# Mutations in a nanobody directed at a PB1 domain-containing protein

The target was a PB1 domain-containing protein from Noctuidae.

Target sequence: MPTQLVNQDNHQNDVRVKTVYNGDVMITYINHNINFEEFTQEMVAICRFMPDQVFTMKWVDEEGDPCTISTQLELDEALRLYEINRDSELTVHGVGTAAPQDGAANFHPN

Starting nanobody binder, numbered sequentially rather than by an antibody scheme: DVQLVESGGGLVQPGGSLRLSCAASESSFSSFARAWYRQGPGEQRELVAVILVGGETIYADSVKGRFTISRDNAKNMVYLLMSNLRPEDTAVYYCNRVDSEPWGQGTQVTVSS

All structures and binding changes were predicted computationally, and none was measured in the laboratory.

1. In silico, the affinity of the p.Val98Ala variant declined sharply relative to the starting design, which remained the incumbent. Val98, in the binder's CDR3 loop, had rested against target Val44 and formed a backbone hydrogen bond to target Gln41. The variant had no reliable binding pose. Alanine retains the backbone groups but lacks valine's two methyl branches, so lost nonpolar contact was a plausible cause.

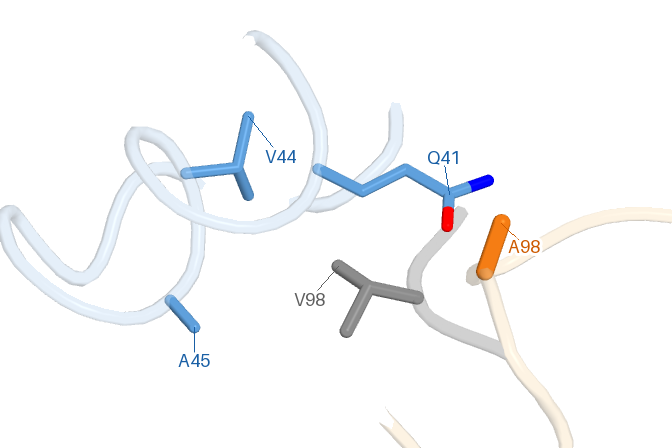
The p.Val98Ala variant overlaid on the incumbent's pose, with the old side chain gray, the new one orange, and target Gln41, Val44 and Ala45 blue. Dashes in these pictures mark polar contacts in a single prediction; the discussion ignores those that don't recur across predictions.

2. The predicted effect of p.Val53Lys with p.Glu56Ser on binding was strongly detrimental. In CDR2, Val53 had touched target Glu42 and hydrogen-bonded to it through the backbone, while Glu56 lay against target Met26 and Thr28. Although a lysine might be expected to suit a nearby glutamate, the variant could not be placed with confidence, and neither mutation could be blamed individually.

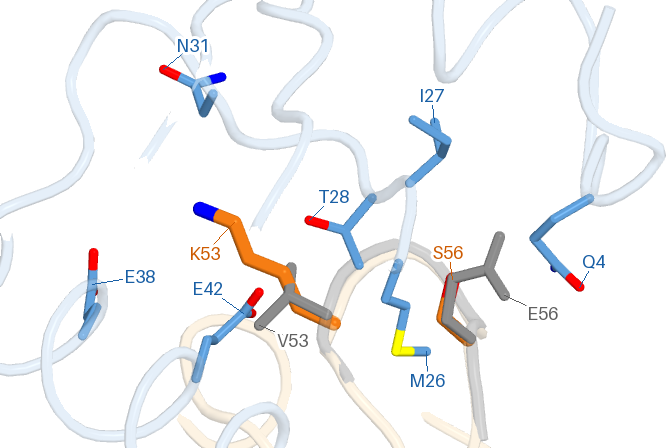
Overlay of p.Val53Lys and p.Glu56Ser on the incumbent's pose, near target Met26, Thr28, Glu38 and Glu42.

3. Swapped into the incumbent, p.Ile58Val and p.Asp99Glu severely impaired modelled binding. Ile58 in CDR2 had covered a hydrophobic patch formed by target Met26, Ala45 and Ile46, and Asp99 in CDR3 had met target Pro51. Both substitutions were conservative, one removing a carbon and the other adding one, yet no dependable complex emerged. This round alone could not separate their effects.

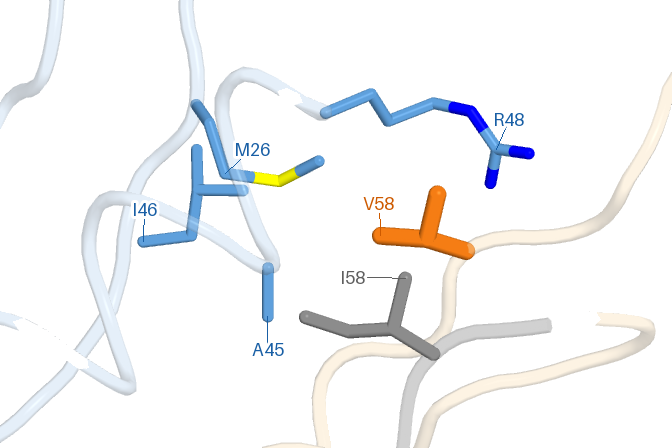
The p.Ile58Val site with target Met26, Ala45, Ile46 and Arg48.

4. Given p.Ile58Val alone, the binder was predicted to bind the target far worse. It again lacked a credible pose, so this mutation was sufficient to produce a loss like that of round 3. The extra carbon of isoleucine probably helped fill the space between the target strand bearing Met26 and the helix bearing Ala45 and Ile46.

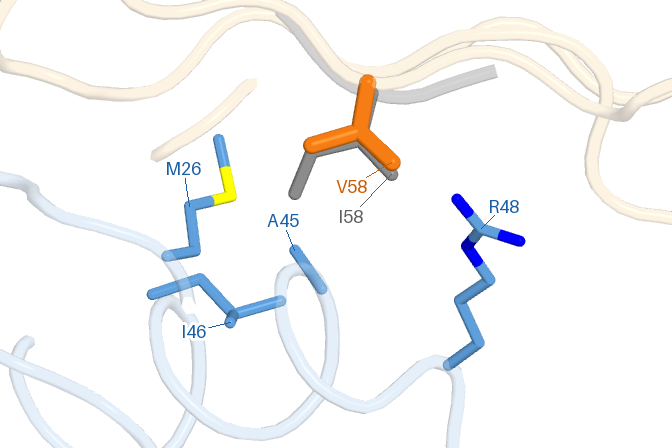
Target Met26, Ala45, Ile46 and Arg48 around the binder's p.Ile58Val mutation.

5. With p.Leu52Pro and p.Glu56Tyr made together, computed recognition of the target deteriorated greatly. Leu52 in CDR2 had nestled among target Thr28, Glu42 and Ile46, and Glu56 had adjoined target Met26 and Thr28. The variant's placement was uncertain. Proline could have removed packing and distorted the loop, or the bulky tyrosine could have crowded the target strand.

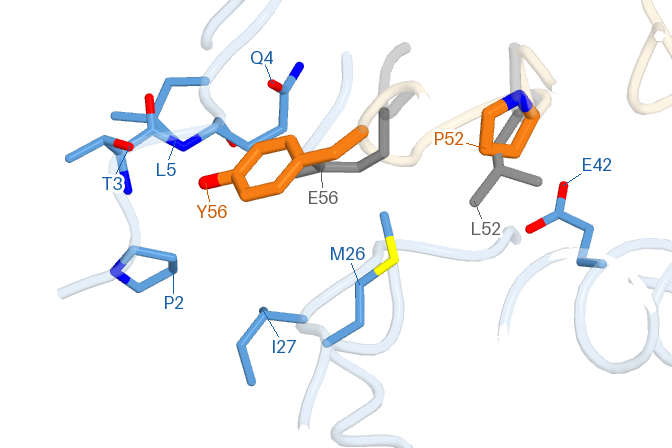
Overlay of p.Leu52Pro and p.Glu56Tyr on the incumbent's pose, with target Pro2 to Leu5, Met26, Ile27 and Glu42.

6. The form carrying p.Ser31Arg and p.Gly55Leu gripped the target much more tightly in the model and became the incumbent. Ser31 in CDR1 had only grazed target Glu38, whereas arginine lay along it, formed a salt bridge with it and hydrogen-bonded to the backbone of target Asn33. In CDR2, Gly55 had brushed target Val6, and leucine found no stable partner. The contacts thus pointed to arginine as the source of the gain, although it was not tested alone. Binder Val98 meanwhile lost its contacts with target Gln41 and Val44.

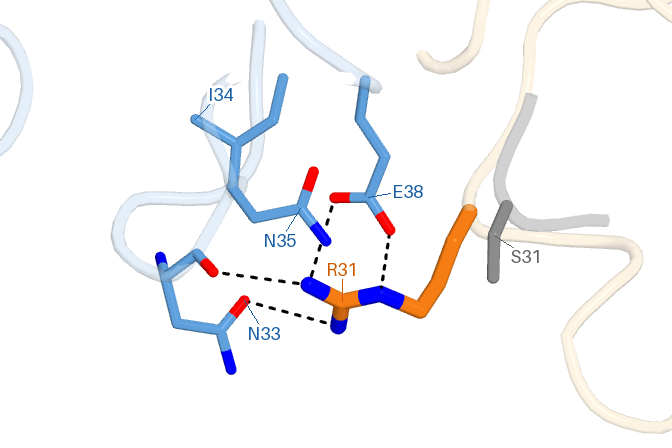
The p.Ser31Arg site with target Asn33, Ile34, Asn35 and Glu38.

7. The computed affinity of the p.Glu56Asp variant declined relative to the new incumbent. In that incumbent, Glu56 leaned on target Thr28 and hydrogen-bonded to the backbone of target Tyr29. Aspartate only skimmed the target strand from Met26 to Tyr29. Because the charge was unchanged, the shorter reach was the likely cause.

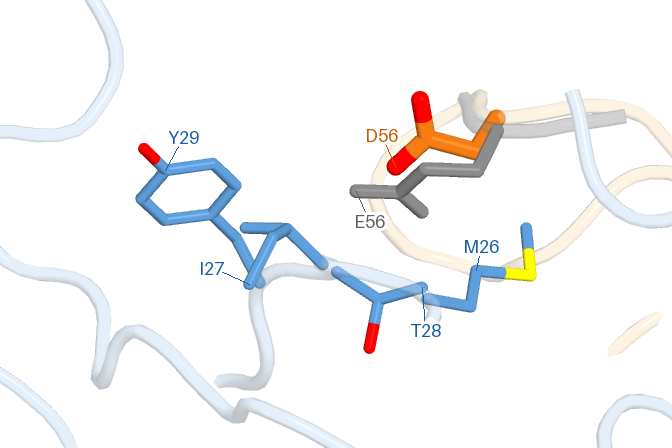
The p.Glu56Asp site beside target Met26, Ile27, Thr28 and Tyr29.

8. The modelled effect of p.Tyr59Arg with p.Val98Leu on binding was detrimental. In CDR2, position 59 exchanged contact with target Asn110 for a backbone hydrogen bond to target Arg48. Leu98 kept the contact that valine now made with target Ala45 and also reached target Gln41. These contacts did not explain the decline, and the two mutations were not examined separately.

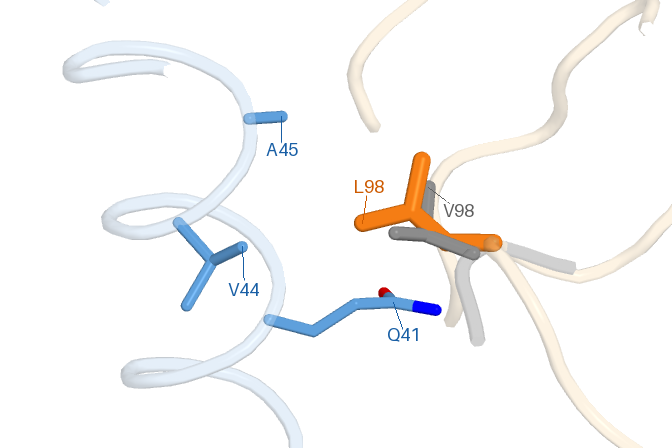
The p.Val98Leu site with target Gln41, Val44 and Ala45.

9. Introduced into the incumbent, p.Val98Thr greatly impaired predicted binding. Threonine lay against target Gln41, whereas valine had met target Ala45. The two side chains are similar in shape, but threonine has a hydroxyl in place of a methyl group, which suggested that this face of the target helix preferred a nonpolar partner.

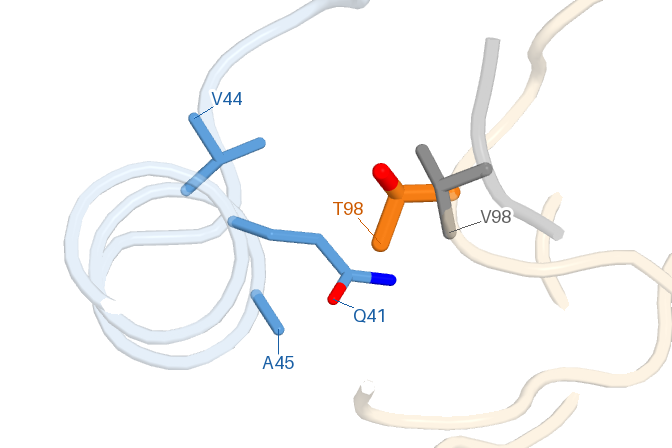
Target Gln41, Val44 and Ala45 around the binder's p.Val98Thr mutation.

10. Given p.Asp99Glu, the binder was expected to bind the target about as well as before, and the incumbent was retained. Glutamate rested on target Pro51 just as aspartate had. Position 99 therefore appeared to tolerate either length of acidic side chain, unlike position 56.

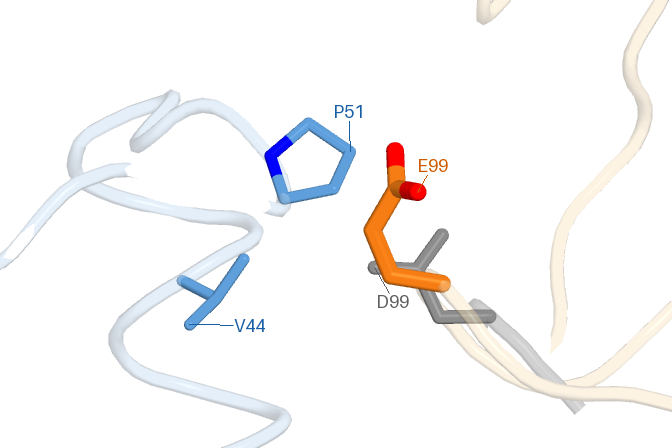
The p.Asp99Glu site with target Val44 and Pro51.

11. When p.Ile58Val was made in the current incumbent, predicted recognition of the target deteriorated. Valine kept contact with target Met26 but lost target Ile46, touching Phe107 and His108 near the target's C terminus instead. Binder Val98 also parted from target Ala45. The penalty was milder than in round 4, perhaps because the round 6 mutations steadied the complex, but the new contacts apparently did not compensate for leaving the helix.

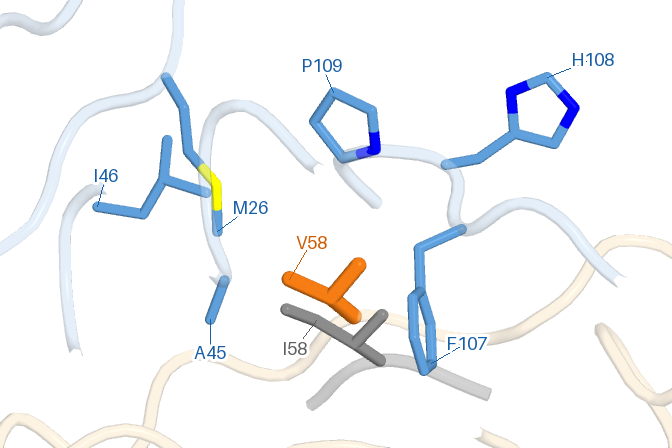
The p.Ile58Val site with target Met26, Ala45, Ile46, Phe107, His108 and Pro109.

12. The form carrying p.Gly54Pro and p.Arg97Met was predicted to grip the target far less tightly. Gly54 in CDR2 had made glancing contact with target Tyr29, and Arg97 in CDR3 had formed a salt bridge with target Glu37. No trustworthy pose was obtained. Uncharged methionine cannot supply that bridge, and proline restricts a backbone that glycine leaves flexible, so either mutation could have been responsible.

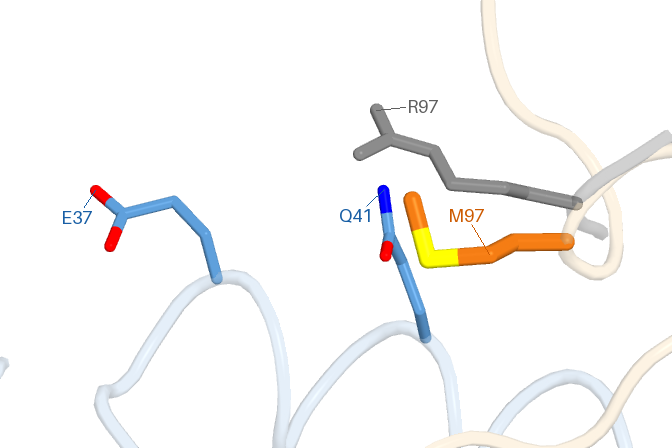
The p.Arg97Met site with target Glu37 and Gln41.

13. In silico, the affinity of the p.Gly54Ala variant improved over the incumbent, and the mutation was carried forward. Alanine settled against target Tyr29, which glycine had hardly reached. A methyl group offers nonpolar surface to an aromatic ring at little cost in bulk. This seemingly outweighed the packing lost elsewhere, between binder Val53 and target Glu42 and between binder Val98 and target Ala45.

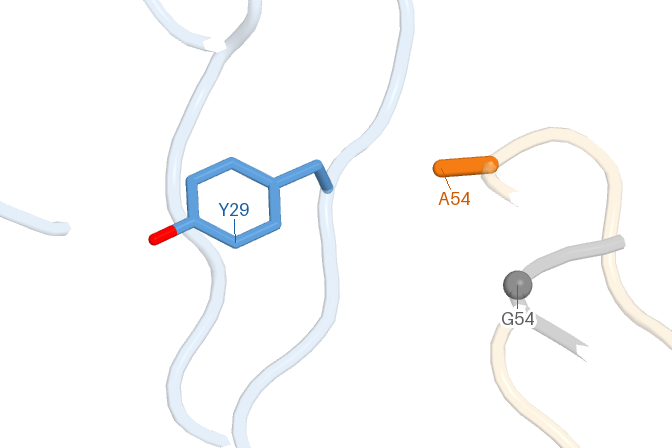
The p.Gly54Ala site beside target Tyr29.

14. The computed effect of p.Arg31Asn with p.Leu52Ala on binding was severely detrimental. Arg31 had been paired with target Glu38, and Leu52 had sat among target Thr28, Glu42 and Ile46. The variant had no well-defined binding mode. It lacked both a complementary charge and most of a hydrophobic side chain, and the share of each in the loss was unresolved.

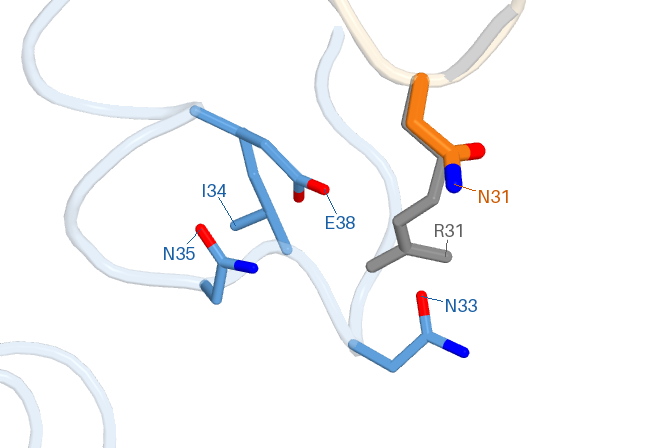
Overlay of p.Arg31Asn on the incumbent's pose, with target Asn33, Ile34, Asn35 and Glu38.

15. Swapped into the incumbent, p.Ile58Ser drastically impaired modelled binding. Isoleucine had spanned target Met26, Ala45 and Ile46, and the serine variant could not be reliably positioned. A small polar side chain is poorly suited to covering such a patch. Together with the valine results, this suggested that position 58 needed both hydrophobicity and sufficient length.

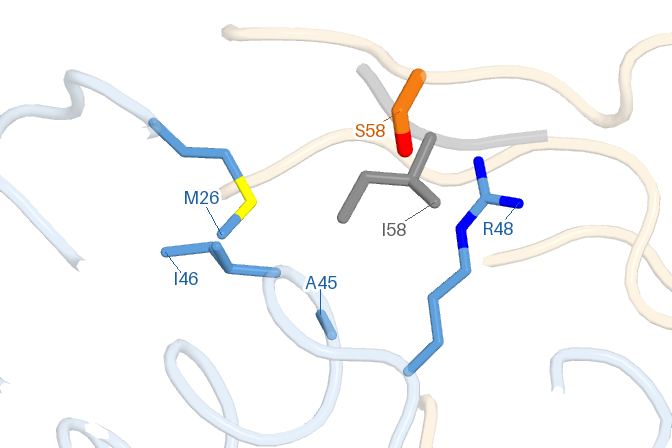
The p.Ile58Ser site with target Met26, Ala45, Ile46 and Arg48.

16. Given p.Leu52Gln, the binder was predicted to bind the target far worse. No convincing arrangement replaced the contacts of leucine with target Thr28, Glu42 and Ile46. Glutamine is comparable in size, but its amide would presumably be costly to bury beside target Ile46. Unlike rounds 5 and 14, this round isolated position 52 and showed it to be sensitive on its own.

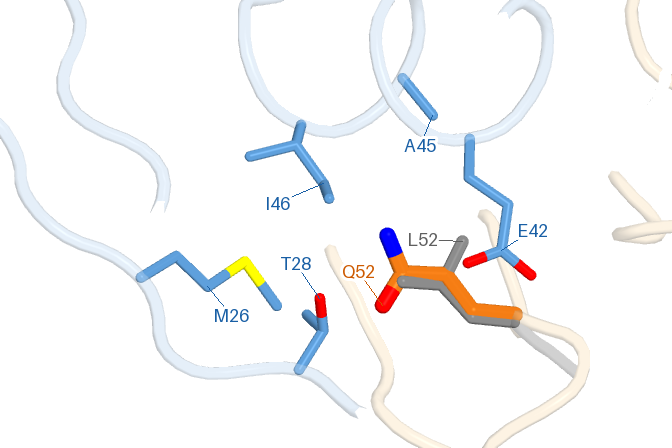
Overlay of p.Leu52Gln on the incumbent's pose, with target Met26, Thr28, Glu42, Ala45 and Ile46.

17. With p.Arg31Phe in place, computed recognition of the target deteriorated steeply. Arginine had provided both packing and a salt bridge at target Glu38, and the variant yielded no secure pose. Phenylalanine is also large, but its side chain carries no charge or hydrogen-bond donor. Bulk alone therefore seemed insufficient, consistent with the role inferred for arginine in round 6.

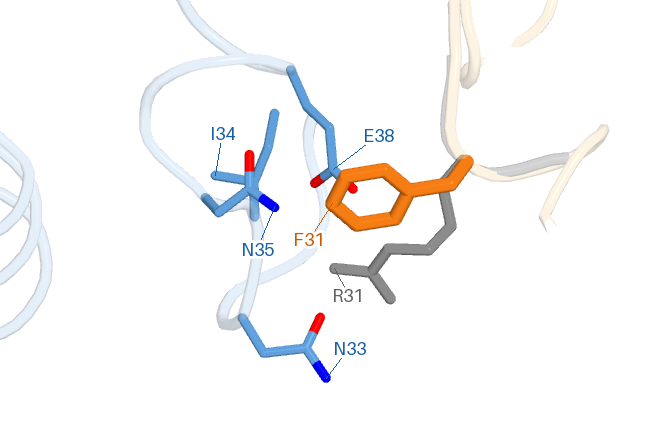
Overlay of p.Arg31Phe on the incumbent's pose, with target Asn33, Ile34, Asn35 and Glu38.

18. The p.Val53Ala form gripped the target more tightly in the model and replaced the incumbent. Alanine preserved the backbone hydrogen bond to target Glu42. Valine had stopped packing against that residue in round 13, so its branches were probably dispensable, but the unchanged contact at this position did not explain the gain.

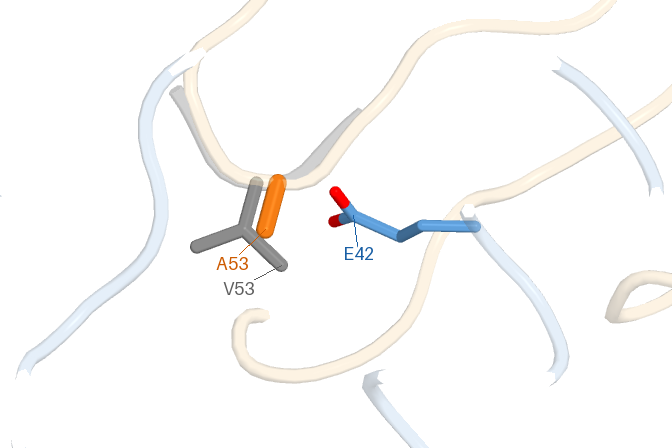
The p.Val53Ala site beside target Glu42.

The best design overall combined p.Ser31Arg, p.Val53Ala, p.Gly54Ala and p.Gly55Leu. Its interface was modelled with confidence, and its predicted binding was far better than that of the starting nanobody.

Final sequence: DVQLVESGGGLVQPGGSLRLSCAASESSFSRFARAWYRQGPGEQRELVAVILAALETIYADSVKGRFTISRDNAKNMVYLLMSNLRPEDTAVYYCNRVDSEPWGQGTQVTVSS

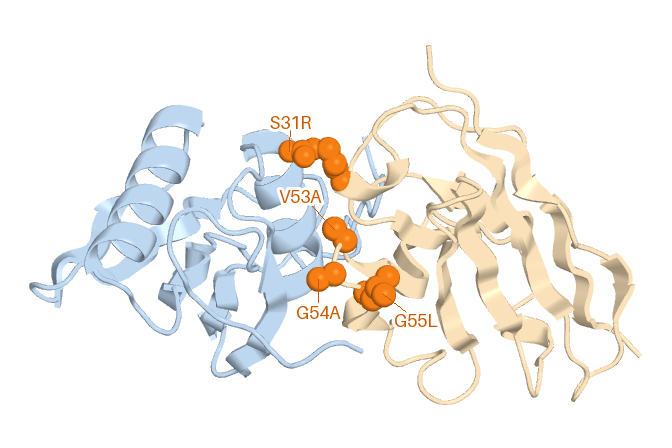
The whole final complex, with the target pale blue, the binder pale orange and side chains that differ from the start as orange spheres.

Overall, the predictions favored a hydrophobic center in CDR2, with Leu52 against target Thr28, Glu42 and Ile46, and Ile58 over target Met26, Ala45 and Ile46. In CDR3, valine was preferred to alanine or threonine at position 98, where it finally met target Gln41 and Val44 again. Binder Phe32 and Val50 added packing along the same target helix but were never varied.

Around this center, the target's acidic residues were best met by long, positively charged side chains: Arg31 at target Glu38 and, less certainly because it was never mutated alone, Arg97 at target Glu37. Binder position 56 appeared to need the reach of glutamate to bond with the backbone of target Tyr29. Alanine was favored at position 54, against Tyr29, and at position 53, where the binder's backbone engaged target Glu42. Position 99 accepted either acidic residue, and Leu55 had no demonstrated role.

The predictions argued against shortening Ile58 or Glu56, placing polar side chains at binder positions 52, 58 or 98, and removing the charge at position 31. Proline in CDR2 also warranted caution, although it was tried only alongside other mutations.